The target is a DUF86 domain-containing protein from the Bacteroidota/Chlorobiota group.

Target sequence: MSKRDDRLLLQDMAEAVDKILRYTEGRSFDQWQGDEFLQDAVIRNFEVIGEACRHLSHALTREHPDIDWGGIRDFRNLLVHEYFGVDATIVWEILSTDLPKLRTRLHELVGR

Starting nanobody, numbered sequentially along the chain: EVQLVESGGGLVQAGGSLRLSCVASGIKYGFIEAAWYRQPPGNERDWVATIGPAIIEYADSVKGRFTVSRDNAKNTLYLQMNSLEPEDTATYYCWDNINKIWGQGTLVTVSS

Modelled complex:
């Protein structure tokens, strides 16, 4: 993958993260837990994040070890493969704690 | 029932290295969001490092010396500790943020 391709992939990831945070802004856990459409939209964007992450160059990922690129892919795989299974509580915890930090780092990488 | 068991602690001279392990049993999805804490003798439990699906963070006092990682094929969380100092002497605890459980701890003693 070229350096230009990495930038496009990072842009895709950043946009998907922005969508998740925008869709869930102002929602409580109870609203999240009861809204299947919101959950599906969020999970779809995690799939975009994980798929783009799979295509990033090794050079880029080695350069930024504070981002757990393998963890991002593993979490997407969990969401895709756990038919009926992924607890909405787990997704809520991650989007509430970890995802805002990822957003900040992705925007820094894209803006460079 | 999820259980966490730490190992790898011991006595080491200043400047030395240790690798701690935390093996999870009963865990369904491996370590998704997890952390290491430490409790120096006679003190409160202090945060050391966090590994999320996306972001890895360290306390300022350990940055550059400690590295957190995981191997979910083995349901194991690791803490590589290099350039150890007497101030690193503590019982080290594994924390699983998804299941909200602690390990039993492993003692690290760093001698001057």
């Amino acid at each position: 993958m070229s350096k230009r391709d990495d930038r496009l992939l990072l842009q895709d990831m950043a946009e998907a993260v922005d969508k998740i945070l925008r869709y869930t802004e102002g929602r409580s856990f109870d609203q999240w837990q009861g809204d299947e459409f919101l959950q599906d939209a969020v999970i779809r964007n995690f799939e975009v994040i994980g798929e783009a992450c799979r295509h990033l160059s090794h050079a880029l990922t080695r350069e930024h070890p504070d981002i757990d690129w393998g963890g991002i892919r593993d979490f997407r795989n969990l969401l895709v493969h756990e038919y009926f299974g992924v607890d909405a509580t787990i997704v809520w915890e991650i989007l509430s704690t970890d995802l805002p930090k990822l957003r900040t780092r992705l925007h820094e990488l894209v803006g460079r | 029932e999820v259980q966490l068991v730490e190992s790898g602690g011991g006595l080491v001279q200043a400047g030395g290295s240790l690798r701690l392990s935390c093996v999870a049993s009963g865990i369904k999805y491996g370590f998704i969001e997890a952390a290491w804490y430490r409790q120096p003798p006679g003190n409160e439990r202090d945060w050391v490092a966090t590994i999320g699906p996306a972001i890895i963070e360290y306390a300022d006092s350990v940055k550059g010396r400690f590295t957190v990682s995981r191997d979910n094929a083995k349901n194991t969380l690791y803490l590589q500790m290099n350039s150890l100092e007497p101030e690193d002497t503590a019982t080290y605890y594994c924390w699983d943020n998804i299941n909200k459980i602690w390990g039993q701890g492993t003692l690290v003693t760093v001698s001057s």

Nothing here is measured experimentally: all structures and binding effects are computational predictions.

## Mutant 1: I55->T

As a result of I55->T, predicted affinity falls sharply. In the starting design, I55 in the binder's CDR2 rests against target K101 and L102, while its backbone hydrogen-bonds to target D98. The mutant cannot be placed reliably on the target. Threonine keeps the branched shape but is shorter and carries a hydroxyl, so it probably covers this nonpolar surface poorly. The starting design remains the current lead.

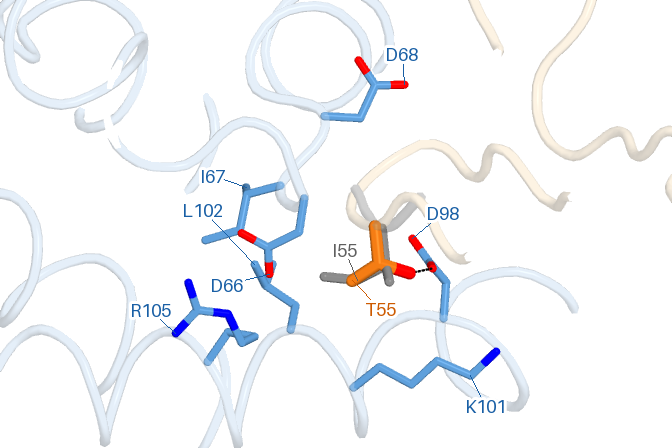
I55->T, with the old side chain in gray, the new one in orange and target residues, including D98, K101 and L102, in blue. The close-ups each come from a single predicted structure, whose polar contacts are dashed; some don't hold up in repeat predictions, and the text doesn't count them.

## Mutant 2: I56->V

Judged against the current lead, I56->V confers weaker predicted binding and is dropped. Both residues at this CDR2 position lie against target D66 and D68 and form a backbone-to-backbone hydrogen bond with D66. Binder I55 even gains a contact with target D98. Valine's smaller surface may matter, but the contacts do not explain the loss.

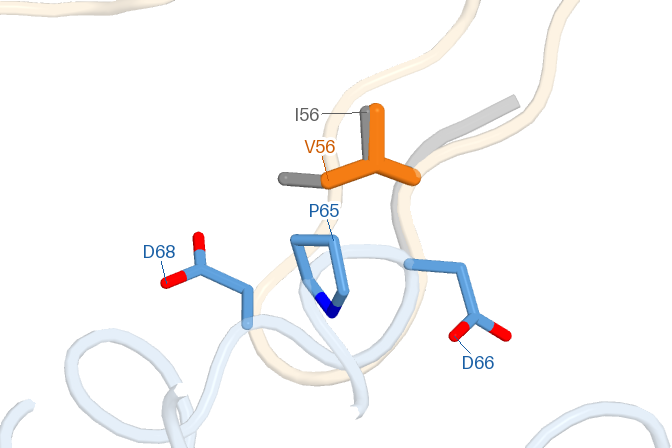
I56->V beside target P65, D66 and D68.

## Mutant 3: I51->G

Between I51->G and the current lead, the predicted binding advantage goes to the lead. This CDR2 position only grazes target D68 in either version, and the changes appear elsewhere. Binder Y29 loses target I90, binder I32 loses target I94, and binder E33 loses its hydrogen bond to target T97. Meanwhile, the binder's framework residues R70 and N72 pick up target G71 and D74, respectively. The pattern suggests that I51 supports the binding loops, and that the nanobody settles differently without it.

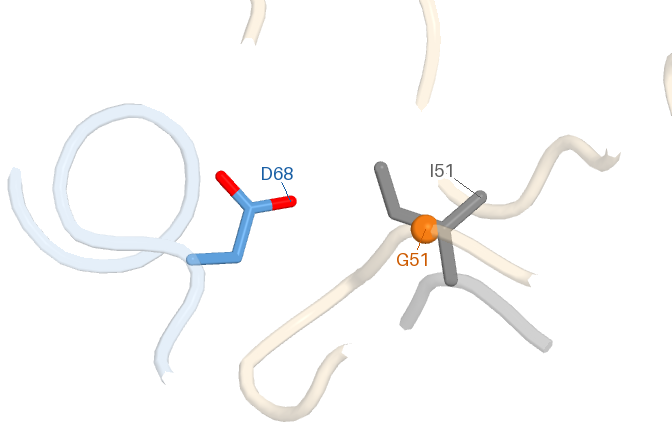
I51->G with target D68.

## Mutant 4: N97->D

Computed binding strength for the N97->D mutant is far lower than for the current lead. N97, in the binder's CDR3, hydrogen-bonds to target E93, whereas the mutant finds no dependable binding position. Aspartate is nearly the same shape as asparagine, but it lacks the amide donor and carries a negative charge. A favorable pairing with the glutamate likely turns into repulsion.

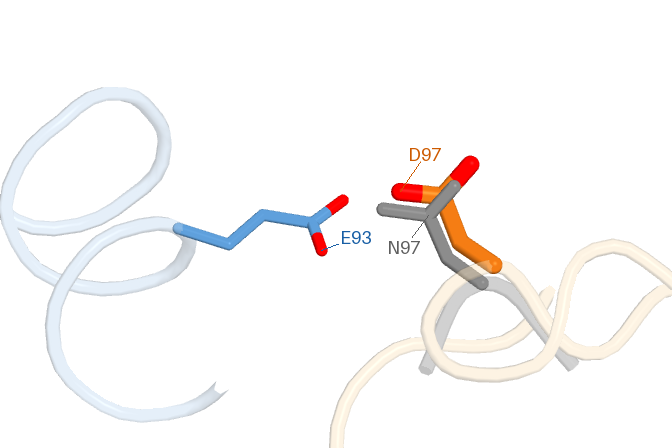
N97->D with target E93.

## Mutant 5: A54->S

Against the current lead, A54->S is predicted to leave the nanobody a much poorer binder. A54 in CDR2 nestles against target I72 and L102, and its backbone hydrogen-bonds to target D68 and D98. With serine, the modelled complex becomes uncertain. The replacement adds only a hydroxyl, but burying one among hydrophobic side chains is costly unless it finds a partner, which may be the problem here.

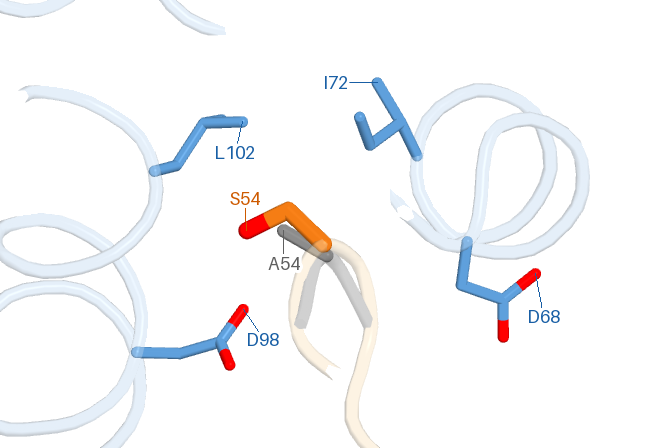
A54->S laid onto the earlier design's pose, with target D68, I72, D98 and L102.

## Mutant 6: I32->N

As a result of I32->N, expected affinity drops steeply. I32 in the binder's CDR1 touches a hydrophobic patch formed by the target's helical residues F75, I90 and I94. No trustworthy arrangement emerges for the mutant. Asparagine holds its polar amide close to the backbone and probably offers this patch too little hydrocarbon.

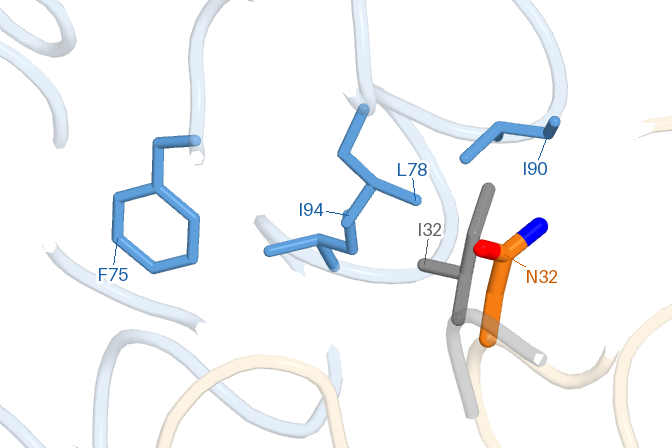
I32->N among target F75, L78, I90 and I94.

## Mutant 7: P53->N

Judged against the current lead, P53->N greatly diminishes modelled binding. P53 in CDR2 sits against target F75, I94 and D98, with a main-chain hydrogen bond to target I72. The mutant's placement is too uncertain to show new contacts. Asparagine removes both a nonpolar ring and proline's restraint on the loop, and either loss could contribute.

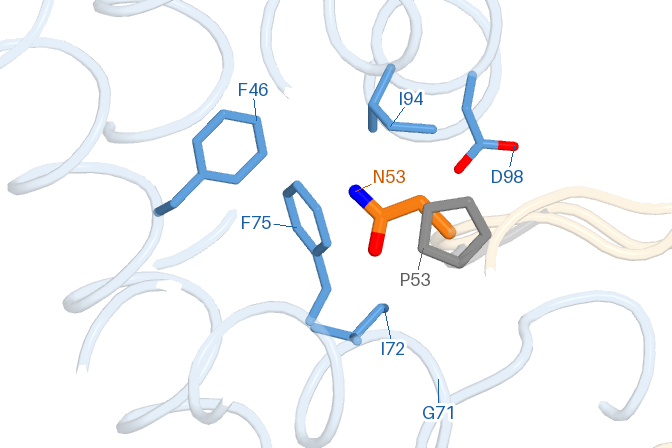
P53->N superimposed on the earlier design's pose, near target I72, F75, I94 and D98.

## Mutant 8: Y29->P

Comparing Y29->P with the current lead, predicted binding favors the lead. Y29 in the binder's CDR1 stretches across target L78, E82 and I90, of which proline keeps only L78. Binder I55 gains a contact with target D98, apparently too little to compensate. The simplest reading is that the compact proline lacks tyrosine's reach.

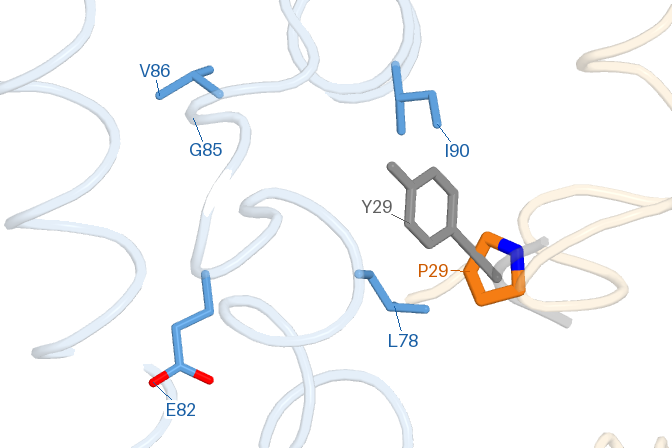
Y29->P near target L78, E82, V86 and I90.

## Mutant 9: Y29->I

Predicted binding strength for the Y29->I mutant is far below that of the current lead. Where tyrosine spans target L78, E82 and I90, isoleucine yields no well-defined complex. Together with the proline result, this suggests that nonpolar character alone cannot stand in for the long, flat aromatic side chain. The contacts do not show why isoleucine fares worse than proline.

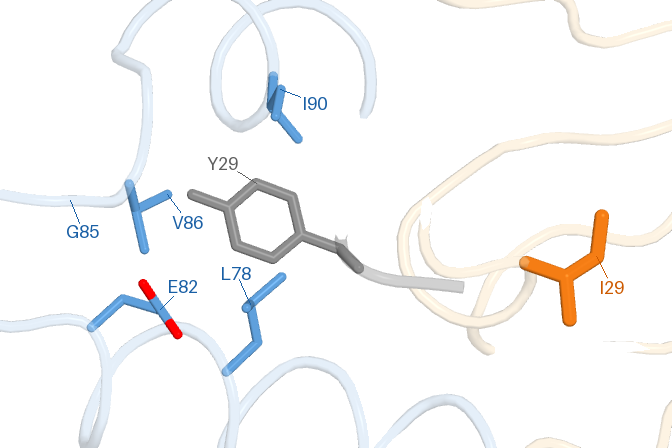
Y29->I laid onto the earlier design's pose, near target L78, E82 and I90.

## Mutant 10: A54->I

Against the current lead, A54->I is predicted to make a much weaker binder. Alanine's methyl group fits beside target I72 and L102, but the mutant has no reliable fit. Isoleucine suits those neighbors chemically, so size is the likelier obstacle. A bulky, branched side chain could push the CDR2 backbone away from its hydrogen bonds with target D68 and D98.

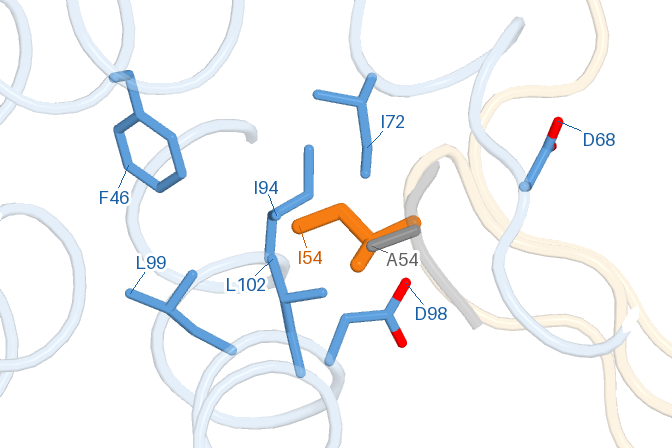
A54->I amid target residues including D68, I72, D98 and L102.

## Mutant 11: I32->A

As a result of I32->A, computed affinity decreases greatly. The contacts of binder I32 with target F75, I90 and I94 give way to an uncertain interface. Alanine adds no polar group, so the likely fault is that it is too short to cover the patch. Asparagine may suffer from the same lack of nonpolar reach.

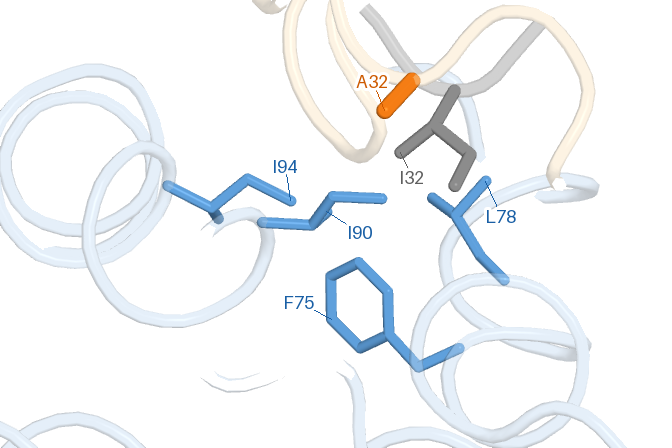
I32->A with target F75, L78, I90 and I94.

## Mutant 12: G52->H

Judged against the current lead, G52->H confers far weaker predicted binding. G52 in CDR2 only brushes target D68 and D98, yet the histidine mutant cannot be positioned with confidence. Glycine fits tight spaces and allows backbone angles that other residues resist, so an imidazole ring may crowd the interface or distort the loop. The starting design is still the current lead.

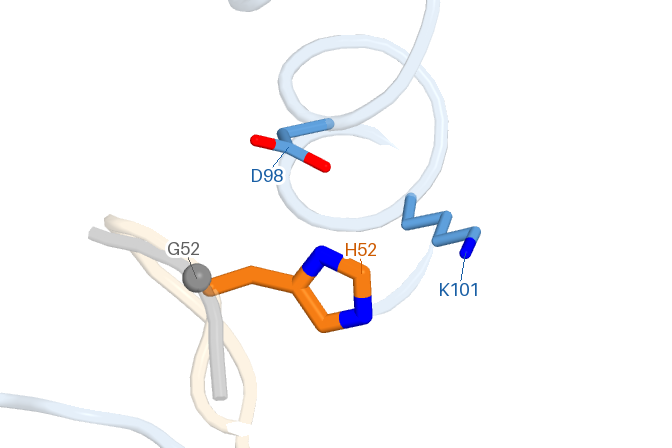
G52->H beside target D98 and K101.

## Mutant 13: P53->Y

Between P53->Y and the current lead, the predicted binding advantage goes to the mutant. Tyrosine keeps proline's contacts with target F75, I94 and D98 and also presses against target F46 and I72. The main-chain hydrogen bond to I72 is exchanged for one from the binder's backbone to target D98, and binder I55 now touches that aspartate too. The larger ring appears to fill the hydrophobic space between the target's helices more completely. P53->Y is carried forward in the current lead.

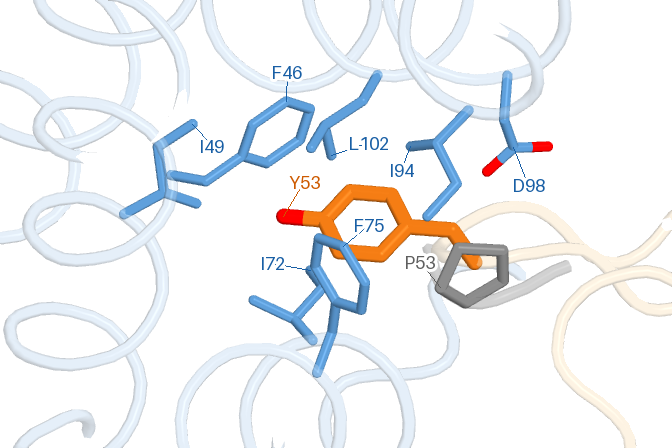
P53->Y among target residues including F46, I72, F75, I94 and D98.

## Mutant 14: K100->R

Modelled binding strength for the K100->R mutant is about level with the current lead. Lysine and arginine at this CDR3 position both form a salt bridge with target E93, so either seems an adequate source of positive charge. An added contact between binder I56 and target D66 brings no clear benefit, and the lead keeps K100.

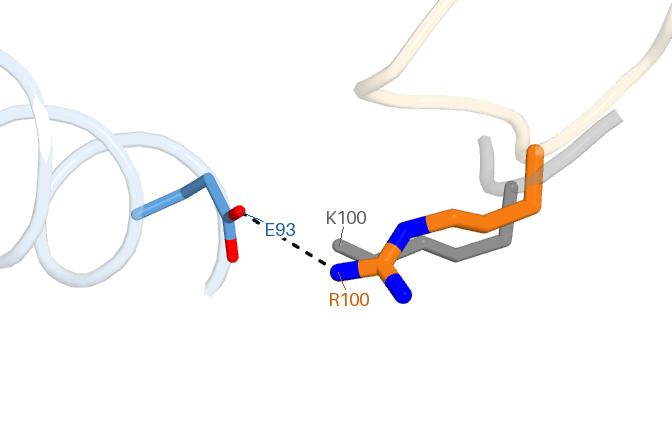
K100->R with target E93.

## Mutant 15: Y53->Q

Against the current lead, Y53->Q is predicted to leave the nanobody a far poorer binder. The tyrosine lies among target F46, I72, F75, I94 and D98, while glutamine gives no convincing bound arrangement. Both amides tried here fare badly, proline is workable and tyrosine does better, which points to a preference for a ring with ample nonpolar surface. Y53 stays.

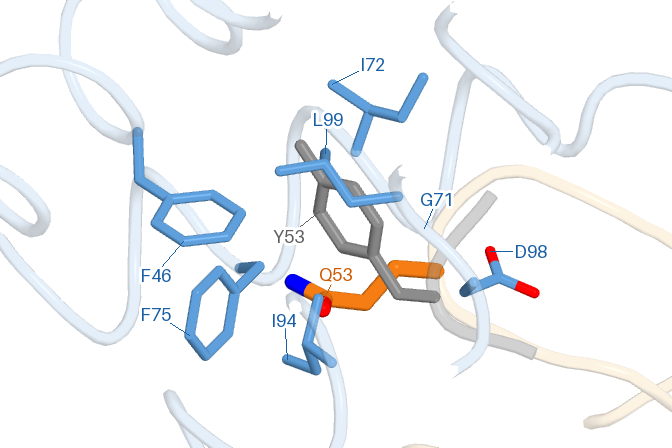
Y53->Q overlaid on the earlier design's pose, near target F46, I72, F75 and I94.

## Mutant 16: N97->K

As a result of N97->K, predicted affinity increases. The contacts do not account for this: the asparagine's hydrogen bond to target E93 disappears, the lysine has no consistent partner, and binder K100 loses its salt bridge to E93. A general attraction to this acidic part of the target is plausible, and would agree with the poor showing of aspartate at the same position. The current lead now carries P53->Y + N97->K.

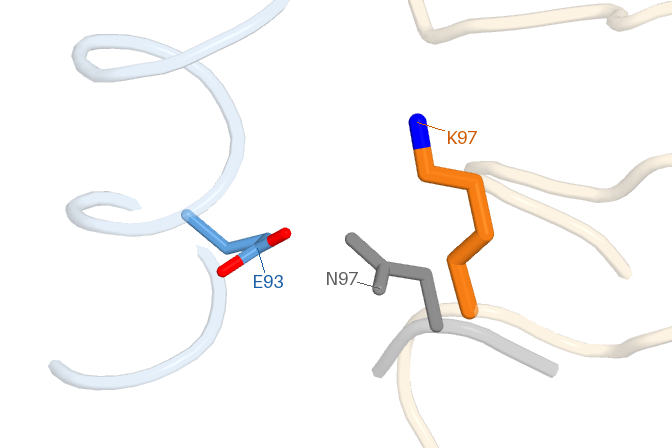
N97->K with target E93.

## Mutant 17: E33->Q

Judged against the current lead, E33->Q confers essentially no change in predicted binding. E33 in the binder's CDR1 hydrogen-bonds to target T97 but sits near the negative charges of target E93 and D98. Glutamine preserves the hydrogen bond and removes the like-charge pairing. That repulsion may therefore be weak, or its relief offset by another cost. The lead keeps E33.

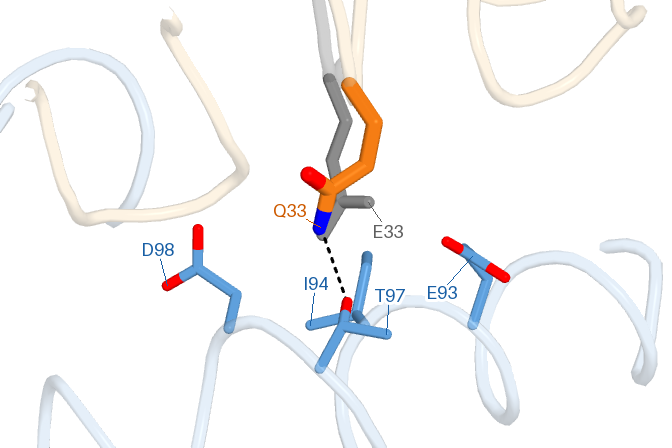
E33->Q near target E93, I94, T97 and D98.

## Mutant 18: I32->R

Comparing I32->R with the current lead, predicted binding favors the mutant. In this lead, binder I32 touches only target I94, and arginine lies against target F75 and I90 instead. Binder Y29 gains contact with target D87 and a hydrogen bond to its backbone, while binder E33 is no longer close to target E93.

Unlike asparagine or alanine, arginine has a long hydrocarbon stem that may cover the hydrophobic patch, while its charged tip could suit the acidic surroundings. Those shorter residues were tried in the starting design, however, so the comparison is imperfect. I32->R is kept.

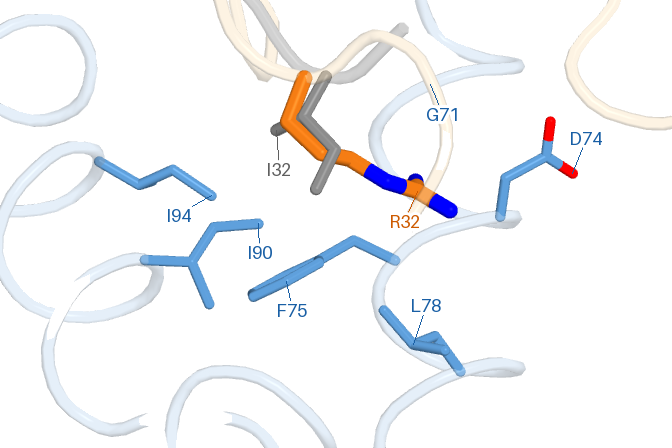
I32->R among target residues including D74, F75, I90 and I94.

## The resulting design

The best design overall carries I32->R + P53->Y + N97->K and is predicted to bind far better than the starting nanobody. Its interface is modelled with confidence, and in this complex binder K97 does form a salt bridge with target E93.

Final sequence: EVQLVESGGGLVQAGGSLRLSCVASGIKYGFREAAWYRQPPGNERDWVATIGYAIIEYADSVKGRFTVSRDNAKNTLYLQMNSLEPEDTATYYCWDKINKIWGQGTLVTVSS

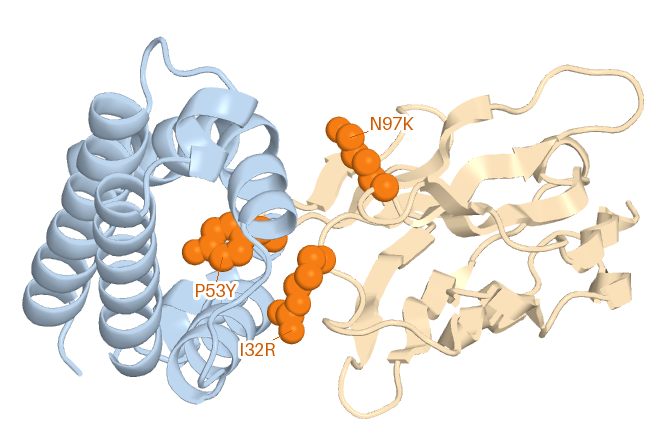
The whole final complex, with the target in pale blue, the binder in pale orange and the side chains that differ from the start as orange spheres.

## What this target wants from a binder

The predictions favor an interface centered on CDR2, whose backbone hydrogen-bonds to target D66, D68 and D98. Within that loop they favor a large aromatic at 53, reaching toward target F46 and F75, between a glycine at 52 and a small, nonpolar alanine at 54. Isoleucine does better than the smaller replacements tried at binder positions 51, 55 and 56.

In CDR1, the favored residues are tyrosine at 29 and a side chain with a long nonpolar stretch at 32, arginine being the best tried. Together they cover target F75, L78 and I90. Binder position 33 accepts glutamate or glutamine as a partner for target T97. In CDR3, the predictions favor positive charge near target E93, with lysine at 97 and either lysine or arginine at 100.

The binder replacements to avoid, by these predictions, are amides at 53, hydroxyls at 54 or 55, added bulk at 52 or 54, short side chains at 32, loss of the aromatic ring at 29, and a negative charge at 97.